# Reshaping a minibinder against a plasmid stabilization protein

The target is a plasmid stabilization protein from Elstera cyanobacteriorum.

Target sequence: MGLAHRLLIRPVAETDLATLGDYLAARYGETVALGALSKIEHVAALITETPQLGRSLDEILQGIRCFPCGPSLIFYQVTDTAVDIVRVLDARRDWIKLLLSAL

Starting minibinder: NLLEEMEKLGITDKESMKEFVKKFDDFFDELLSLPPPSEDDDEYYEEEEEFIEIFEKYFGFSEDALSAFYSDEDGDGSYLFSKIYAAARALLQ

A model of the two together, with the target as the first chain:
Amino acid sequence: MGLAHRLLIRPVAETDLATLGDYLAARYGETVALGALSKIEHVAALITETPQLGRSLDEILQGIRCFPCGPSLIFYQVTDTAVDIVRVLDARRDWIKLLLSAL
Amino acid sequence: NLLEEMEKLGITDKESMKEFVKKFDDFFDELLSLPPPSEDDDEYYEEEEEFIEIFEKYFGFSEDALSAFYSDEDGDGSYLFSKIYAAARALLQ
Repeated sequence: MGLAHRLLIRPVAETDLATLGDYLAARYGETVALGALSKIEHVAALITETPQLGRSLDEILQGIRCFPCGPSLIFYQVTDTAVDIVRVLDARRDWIKLLLSAL
Repeated sequence: NLLEEMEKLGITDKESMKEFVKKFDDFFDELLSLPPPSEDDDEYYEEEEEFIEIFEKYFGFSEDALSAFYSDEDGDGSYLFSKIYAAARALLQ
């Protein structure tokens, strides 16, 4: 049984993940950093299996959905064939400003 | 097995599934409502303790819950709460 959607990750979201990993490794050690990134990867796969899982935030950006993983917010859009990860941003940041600047 | 993990957390029937979904949604609402830092430039992240306090507010202290959140395993244990949420929403439909 295959997935209905492919998972796509925008370059800026890849940068988000790399930045998160570097920050966590420097601050809490590599084990914590790898664990957090692994959790995000698995939650993204869960989103891909069930794209409507995240909350619609159309009032902020048309078509954007959001689902949390720990302190991180995973922002994504859904097409007929793909889940497209737009950003991965810590909830404690000004994520509205950052999300809108990436688009 | 996801059902075993749900039982460990007391999620065993329709009412406890509804309670968990509401707790998760309220937790998510709080995350979405956090005020932006006055200096949203130099520090990407606050201390881990701030997030732990929010997590504990909605889910309490549970060895299984904290272990799942801070697990260094790839996969299953590290996203347990998200899997339970997806399953509960599907079952409550």

All structures and binding changes described here are computational predictions, not laboratory measurements.

## Helices 2 and 3 and their surroundings

The first design, P37V+E47A, is predicted to be beneficial. In the binder's loop, V37 trades proline's contact with target R93 for packing and a backbone-to-backbone hydrogen bond with R92. Valine has the backbone NH that proline lacks, which may permit this pairing. In helix 3, A47 lies against target R92 and shifts its backbone hydrogen bond from R92 to D90, while binder P35 and E50 gain polar links to R92. Both replacements are carried forward as the baseline.

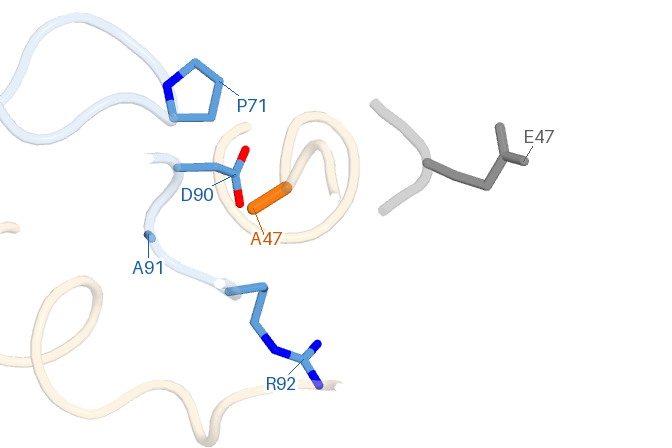
E47A near target D90, A91 and R92, with the old side chain gray (overlaid on the new pose), the new one orange and target residues blue. These views use one predicted model apiece and draw its polar contacts as dashes; the text counts only contacts that most of the models share.

L31M+F51G+D76Q+Y85W is predicted to be strongly deleterious. Binder M31 exchanges target L73 for P71, Q76 leaves target K39, and W85 keeps the tyrosine's partners. G51 gives up the ring that covered target G70 and P71. Because glycine also tends to destabilize helices, it is a plausible culprit, though it is not tested alone.

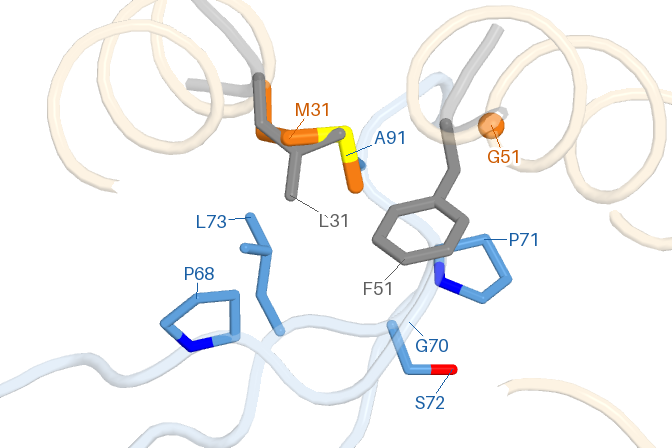
L31M and F51G near target G70, P71, L73 and A91.

For F27L+F28T+E46K+F69Y, the predicted effect is beneficial. Binder K46 moves from target Y23 to R92, while its neighbors Y45 and A47 add packing on target L20 and A91. T28 retains target R55 and P68 but loses C66 and F67. L27 has no steady contact, and Y69 loses a backbone hydrogen bond to target K39. Better seating around helix 3 may outweigh these losses, but no single replacement can be credited. This design becomes the baseline.

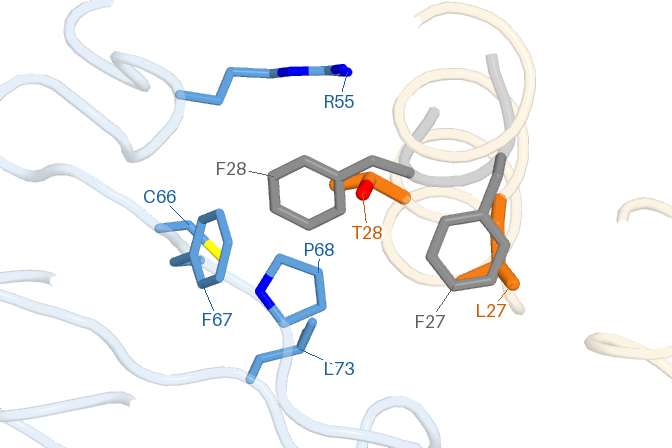
F28T and F27L near target R55, C66, F67 and P68.

A47N+E50R is predicted to be deleterious and is set aside. Binder N47 still hydrogen-bonds to target D90 but no longer packs on A91. R50 stays against target R92, yet turns a salt bridge into a meeting of positive charges, a likely cost.

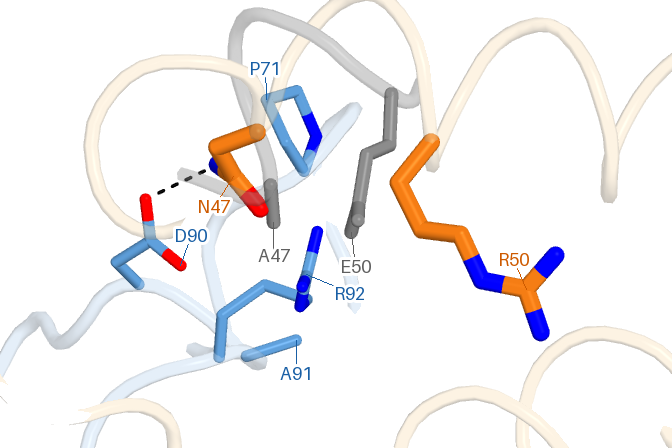
A47N and E50R near target D90, A91 and R92.

The prediction for K46E+A47E+Y69F+G75E is also deleterious. Binder positions 69 and 75 remain marginal, but E46 and E47 both lose steady contact with the target, including the backbone bond from position 47 to target D90. Added negative charge may be unwelcome near that aspartate.

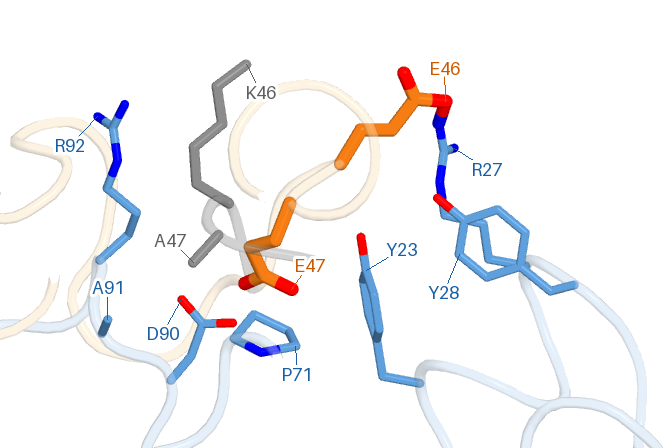
A47E and K46E near target Y23, D90, A91 and R92.

## The loop leading into helix 3

E43S+Y45D is predicted to be neutral, so the baseline stays. Binder Y45 lies on target T19, L20, Y23 and D90, whereas D45 hydrogen-bonds to Y23 and Y28 and forms a salt bridge with R27. S43 gains a hydrogen bond to target D90, and binder Y44 takes over L20. The loop seems to find an alternative arrangement of similar value.

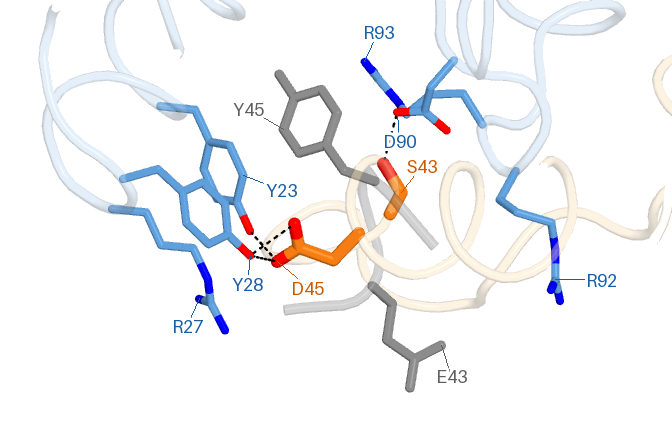
Y45D and E43S near target Y23, R27, Y28 and D90.

Y44L+E48D+E49A+E50P comes out as deleterious in the prediction. Binder L44 adds a backbone bond to target R92. However, the shorter D48 abandons target Y23, L24, P71 and D90 for R27 and Y28. A49 loses its salt bridge to target R27, and P50 loses the one to R92. Proline may also distort helix 3.

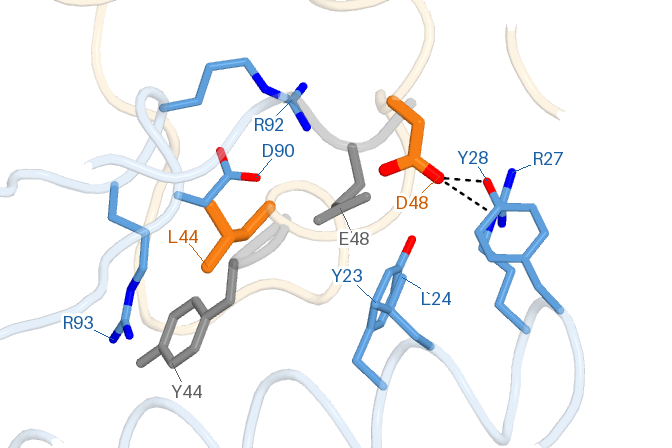
E48D and Y44L near target Y23, R27, Y28 and R92.

L34E+D76T is likewise predicted to be deleterious. Binder L34 packs on target R92, while E34 makes no steady contact despite its complementary charge. This suggests that the loop uses the arginine's hydrocarbon stem as a packing surface. T76 loses only a glancing contact with target H42.

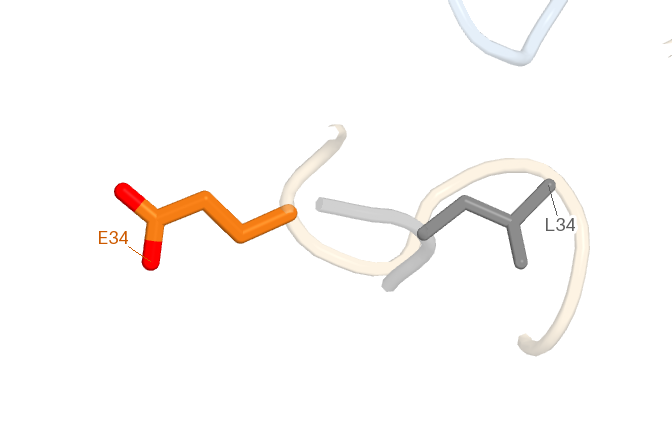
L34E, with no target residue close enough to be drawn.

## Helix 2 and the binder's loops

With L31F+K83N, the predicted result is deleterious. Binder F31 keeps target A91 but leaves L73 for G70 and P71, and binder E48 loses target Y23 and L24. N83, in helix 5, gains a hydrogen bond to target H42. The ring at position 31 may fit less well than leucine and disturb helix 3.

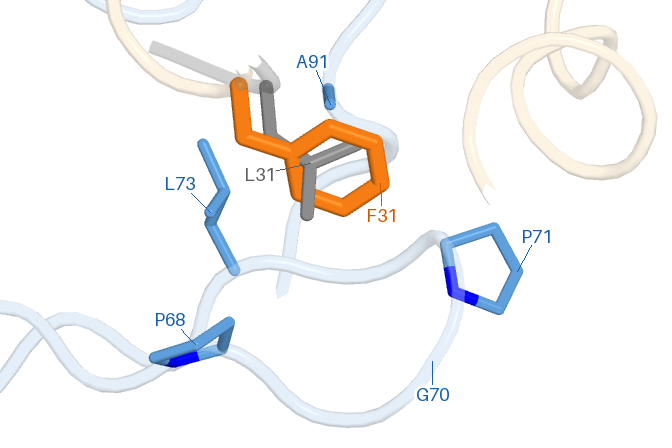
L31F near target G70, P71, L73 and A91.

D40E+E43S is predicted to be neutral and is not kept. Neither loop position contacts the target steadily before or after. Binder T28 loses target R55, as it does in many of these designs, so that loss alone says little about an outcome.

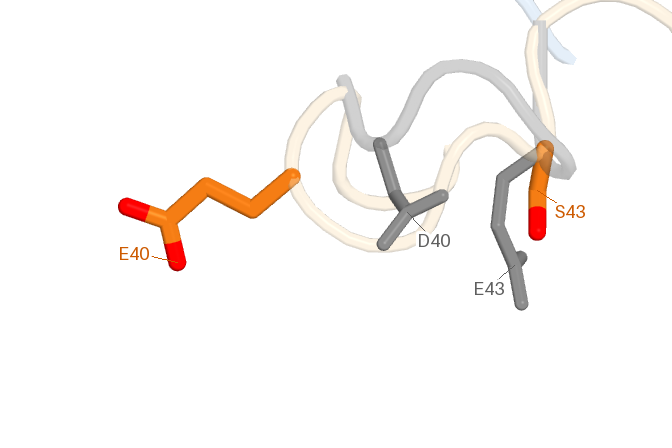
D40E and E43S, with no target residue close enough to be drawn.

A deleterious effect is predicted for L32V+D76T. Binder V32 still packs on target L73 and W95, and T76 only grazes target K39, so these contacts do not explain the result. Valine's shorter reach and weaker helix preference could matter, as could D76T, which is shared with an earlier deleterious design.

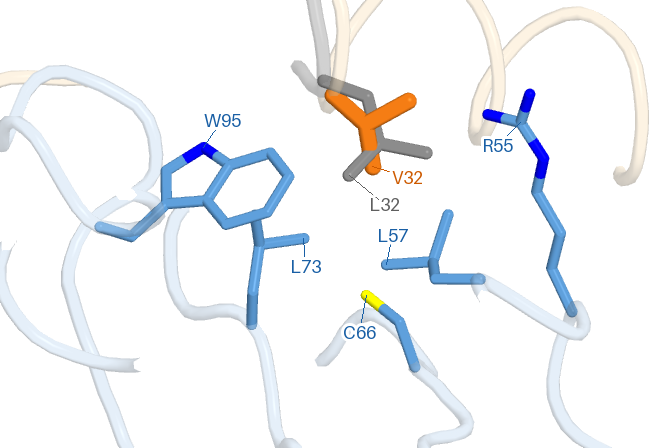
L32V near target L73 and W95.

L31A+V37A+K46Y+A47D is predicted to be deleterious. Binder A31 is too short for more than light contact with target L73 and A91. D47 loses its hold on target D90, A91 and R92, and Y46 moves from R92 to L24 and P71. A37 preserves the backbone pairing with target R92, which therefore does not seem to need valine specifically.

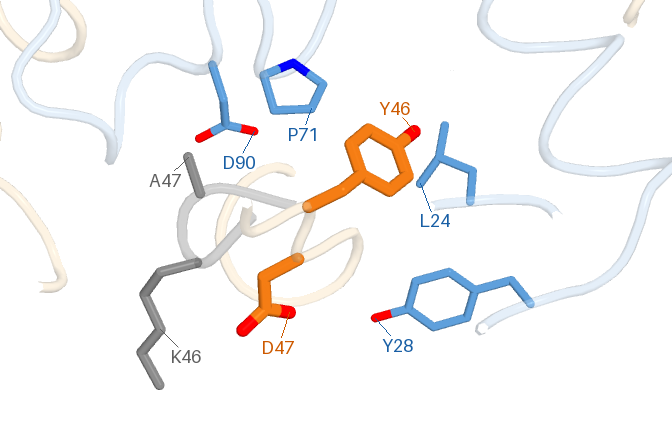
K46Y and A47D near target L24, P71 and D90.

The aromatic set L31Y+L34W+E49W+S78Y is also predicted to be deleterious. Binder Y31 adds target P68 and a hydrogen bond to the G70 backbone, W34 adds A91, and Y78 reaches G70. W49 exchanges the salt bridge with target R27 for packing on Y28. Meanwhile, binder L32 loses target L73 and binder P35 loses its bond to R92. The bulky rings may gain their contacts by displacing better ones.

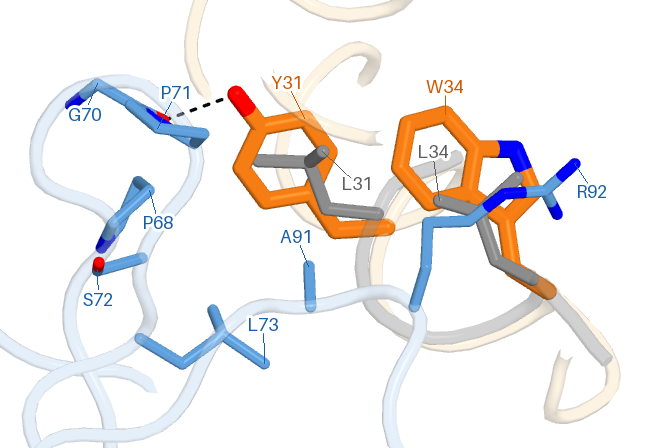
L31Y and L34W near target P68, G70, A91 and R92.

For P36I+Y45K+Y79F+K83R, the prediction is deleterious. Binder I36 adds target R93, while F79 and R83 keep their predecessors' contacts. K45 gives up the tyrosine's broad packing, bonds to target Y23 through its backbone and brings positive charge close to R27. Since aspartate here pairs with R27 in a neutral design, repulsion is a reasonable suspect.

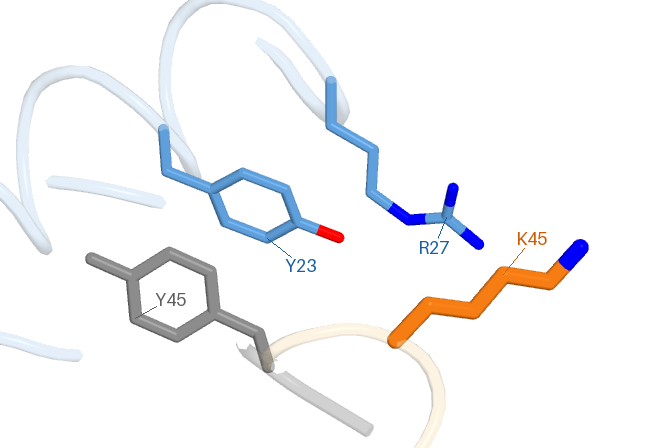
Y45K near target Y23 and R27.

M17L+E43S is predicted to be neutral, leaving the baseline in place. Binder position 17 stays out of contact. S43 hydrogen-bonds to target D90 and packs on R92 and R93, but binder D25 loses its salt bridge to target R55 and binder L32 loses L73. These gains and losses may cancel.

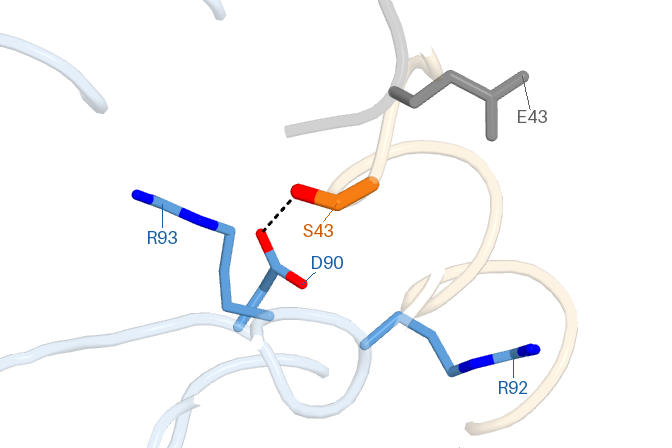
E43S near target D90, R92 and R93.

## The contact faces of helices 2, 3 and 5

D25W+A47T+F51L+A86V is predicted to be strongly deleterious. Binder W25 packs on target G54 and R55 but loses both the salt bridge and the backbone hydrogen bond to R55. T47 loses target D90 and A91, L51 keeps P71 but not G70, and V86 retains L46 and L53. Weakening several separate anchors at once could explain the size of the drop.

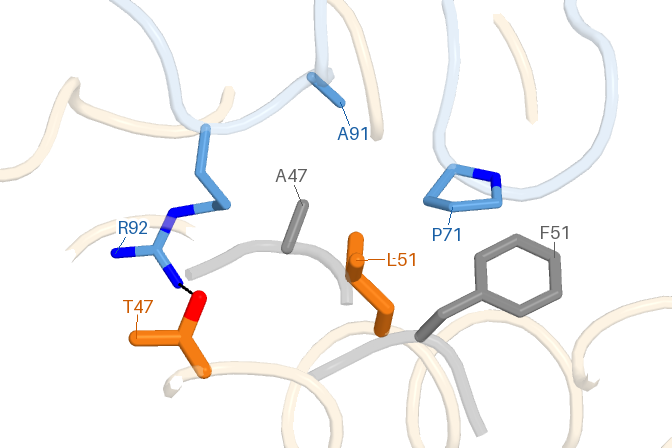
A47T and F51L near target P71, A91 and R92.

L32F+Y45M+A86E+R89L has a deleterious predicted effect. Binder F32 extends its packing to target R55, L57 and C66, but M45 keeps only a faint contact with D90. In helix 5, E86 hydrogen-bonds to target T50 while approaching the negative charge of target E49. L89 cannot replace arginine's hydrogen bond to the target L53 backbone. The wider packing at position 32 apparently does not compensate.

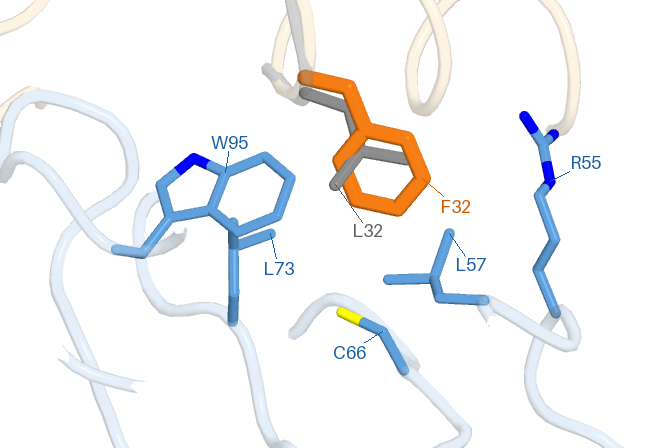
L32F near target R55, L57, C66, L73 and W95.

D29N+L31N+E48Q+E50R is predicted to be strongly deleterious. Binder N29 reduces a salt bridge with target R55 to a hydrogen bond, and R50 loses the salt bridge with R92. Polar N31 hydrogen-bonds to target R92 but leaves L73. Q48 removes a like-charge pairing with target D90, yet loses the backbone bond to it and most of its packing. Stripping acids from an arginine-rich site probably contributes.

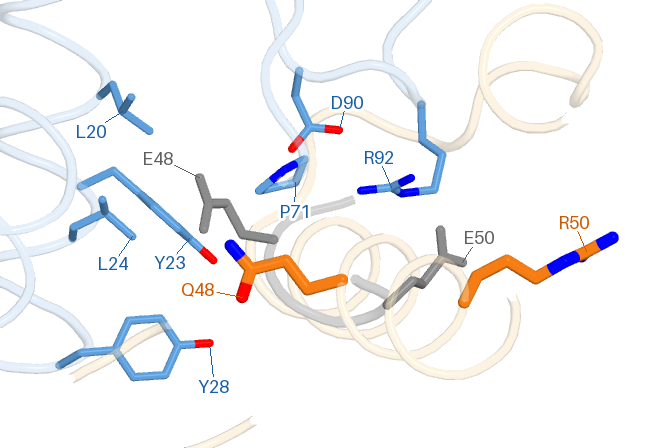
E48Q and E50R near target Y23, L24, D90 and R92.

## What this target wants from a binder

The best design carries F27L+F28T+P37V+E46K+E47A+F69Y. It is predicted to bind better than the starting minibinder, and its modelled interface is confident.

Final sequence: NLLEEMEKLGITDKESMKEFVKKFDDLTDELLSLPPVSEDDDEYYKAEEEFIEIFEKYFGFSEDALSAYYSDEDGDGSYLFSKIYAAARALLQ

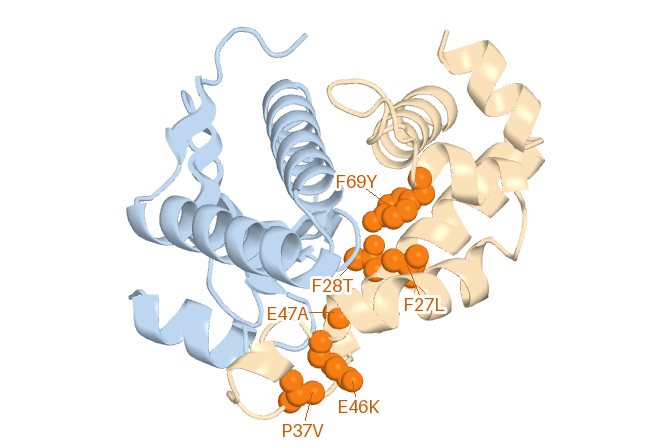
The final complex, with the target pale blue, the binder pale orange and the side chains that differ from the start as orange spheres.

The predictions favor a binder that grips the target's D90 to R92 segment through backbone hydrogen bonds. That grip uses a non-proline residue at binder position 37 and a small alanine at 47, supported by L34 and K46. Acids at binder positions 25, 29, 49 and 50 complement target R55, R27 and R92, while glutamate at 48 reaches Y23, L24 and P71.

For hydrophobic packing, the predictions favor leucines at binder positions 31 and 32 against target L73, A91 and W95, and phenylalanine at 51 over G70 and P71. Binder F24, Y85 and A86 cover target F67, L53 and L46, with R89 bonding to the L53 backbone. Position 45 accepts tyrosine or, alongside S43, aspartate. Positions 17, 40 and 43 appear tolerant.

The predictions disfavor larger residues at 47, departures from leucine at 31 and 32, glycine or proline in helix 3, and positive charge at 45 or 50. Because every design combines replacements, these preferences remain inferences.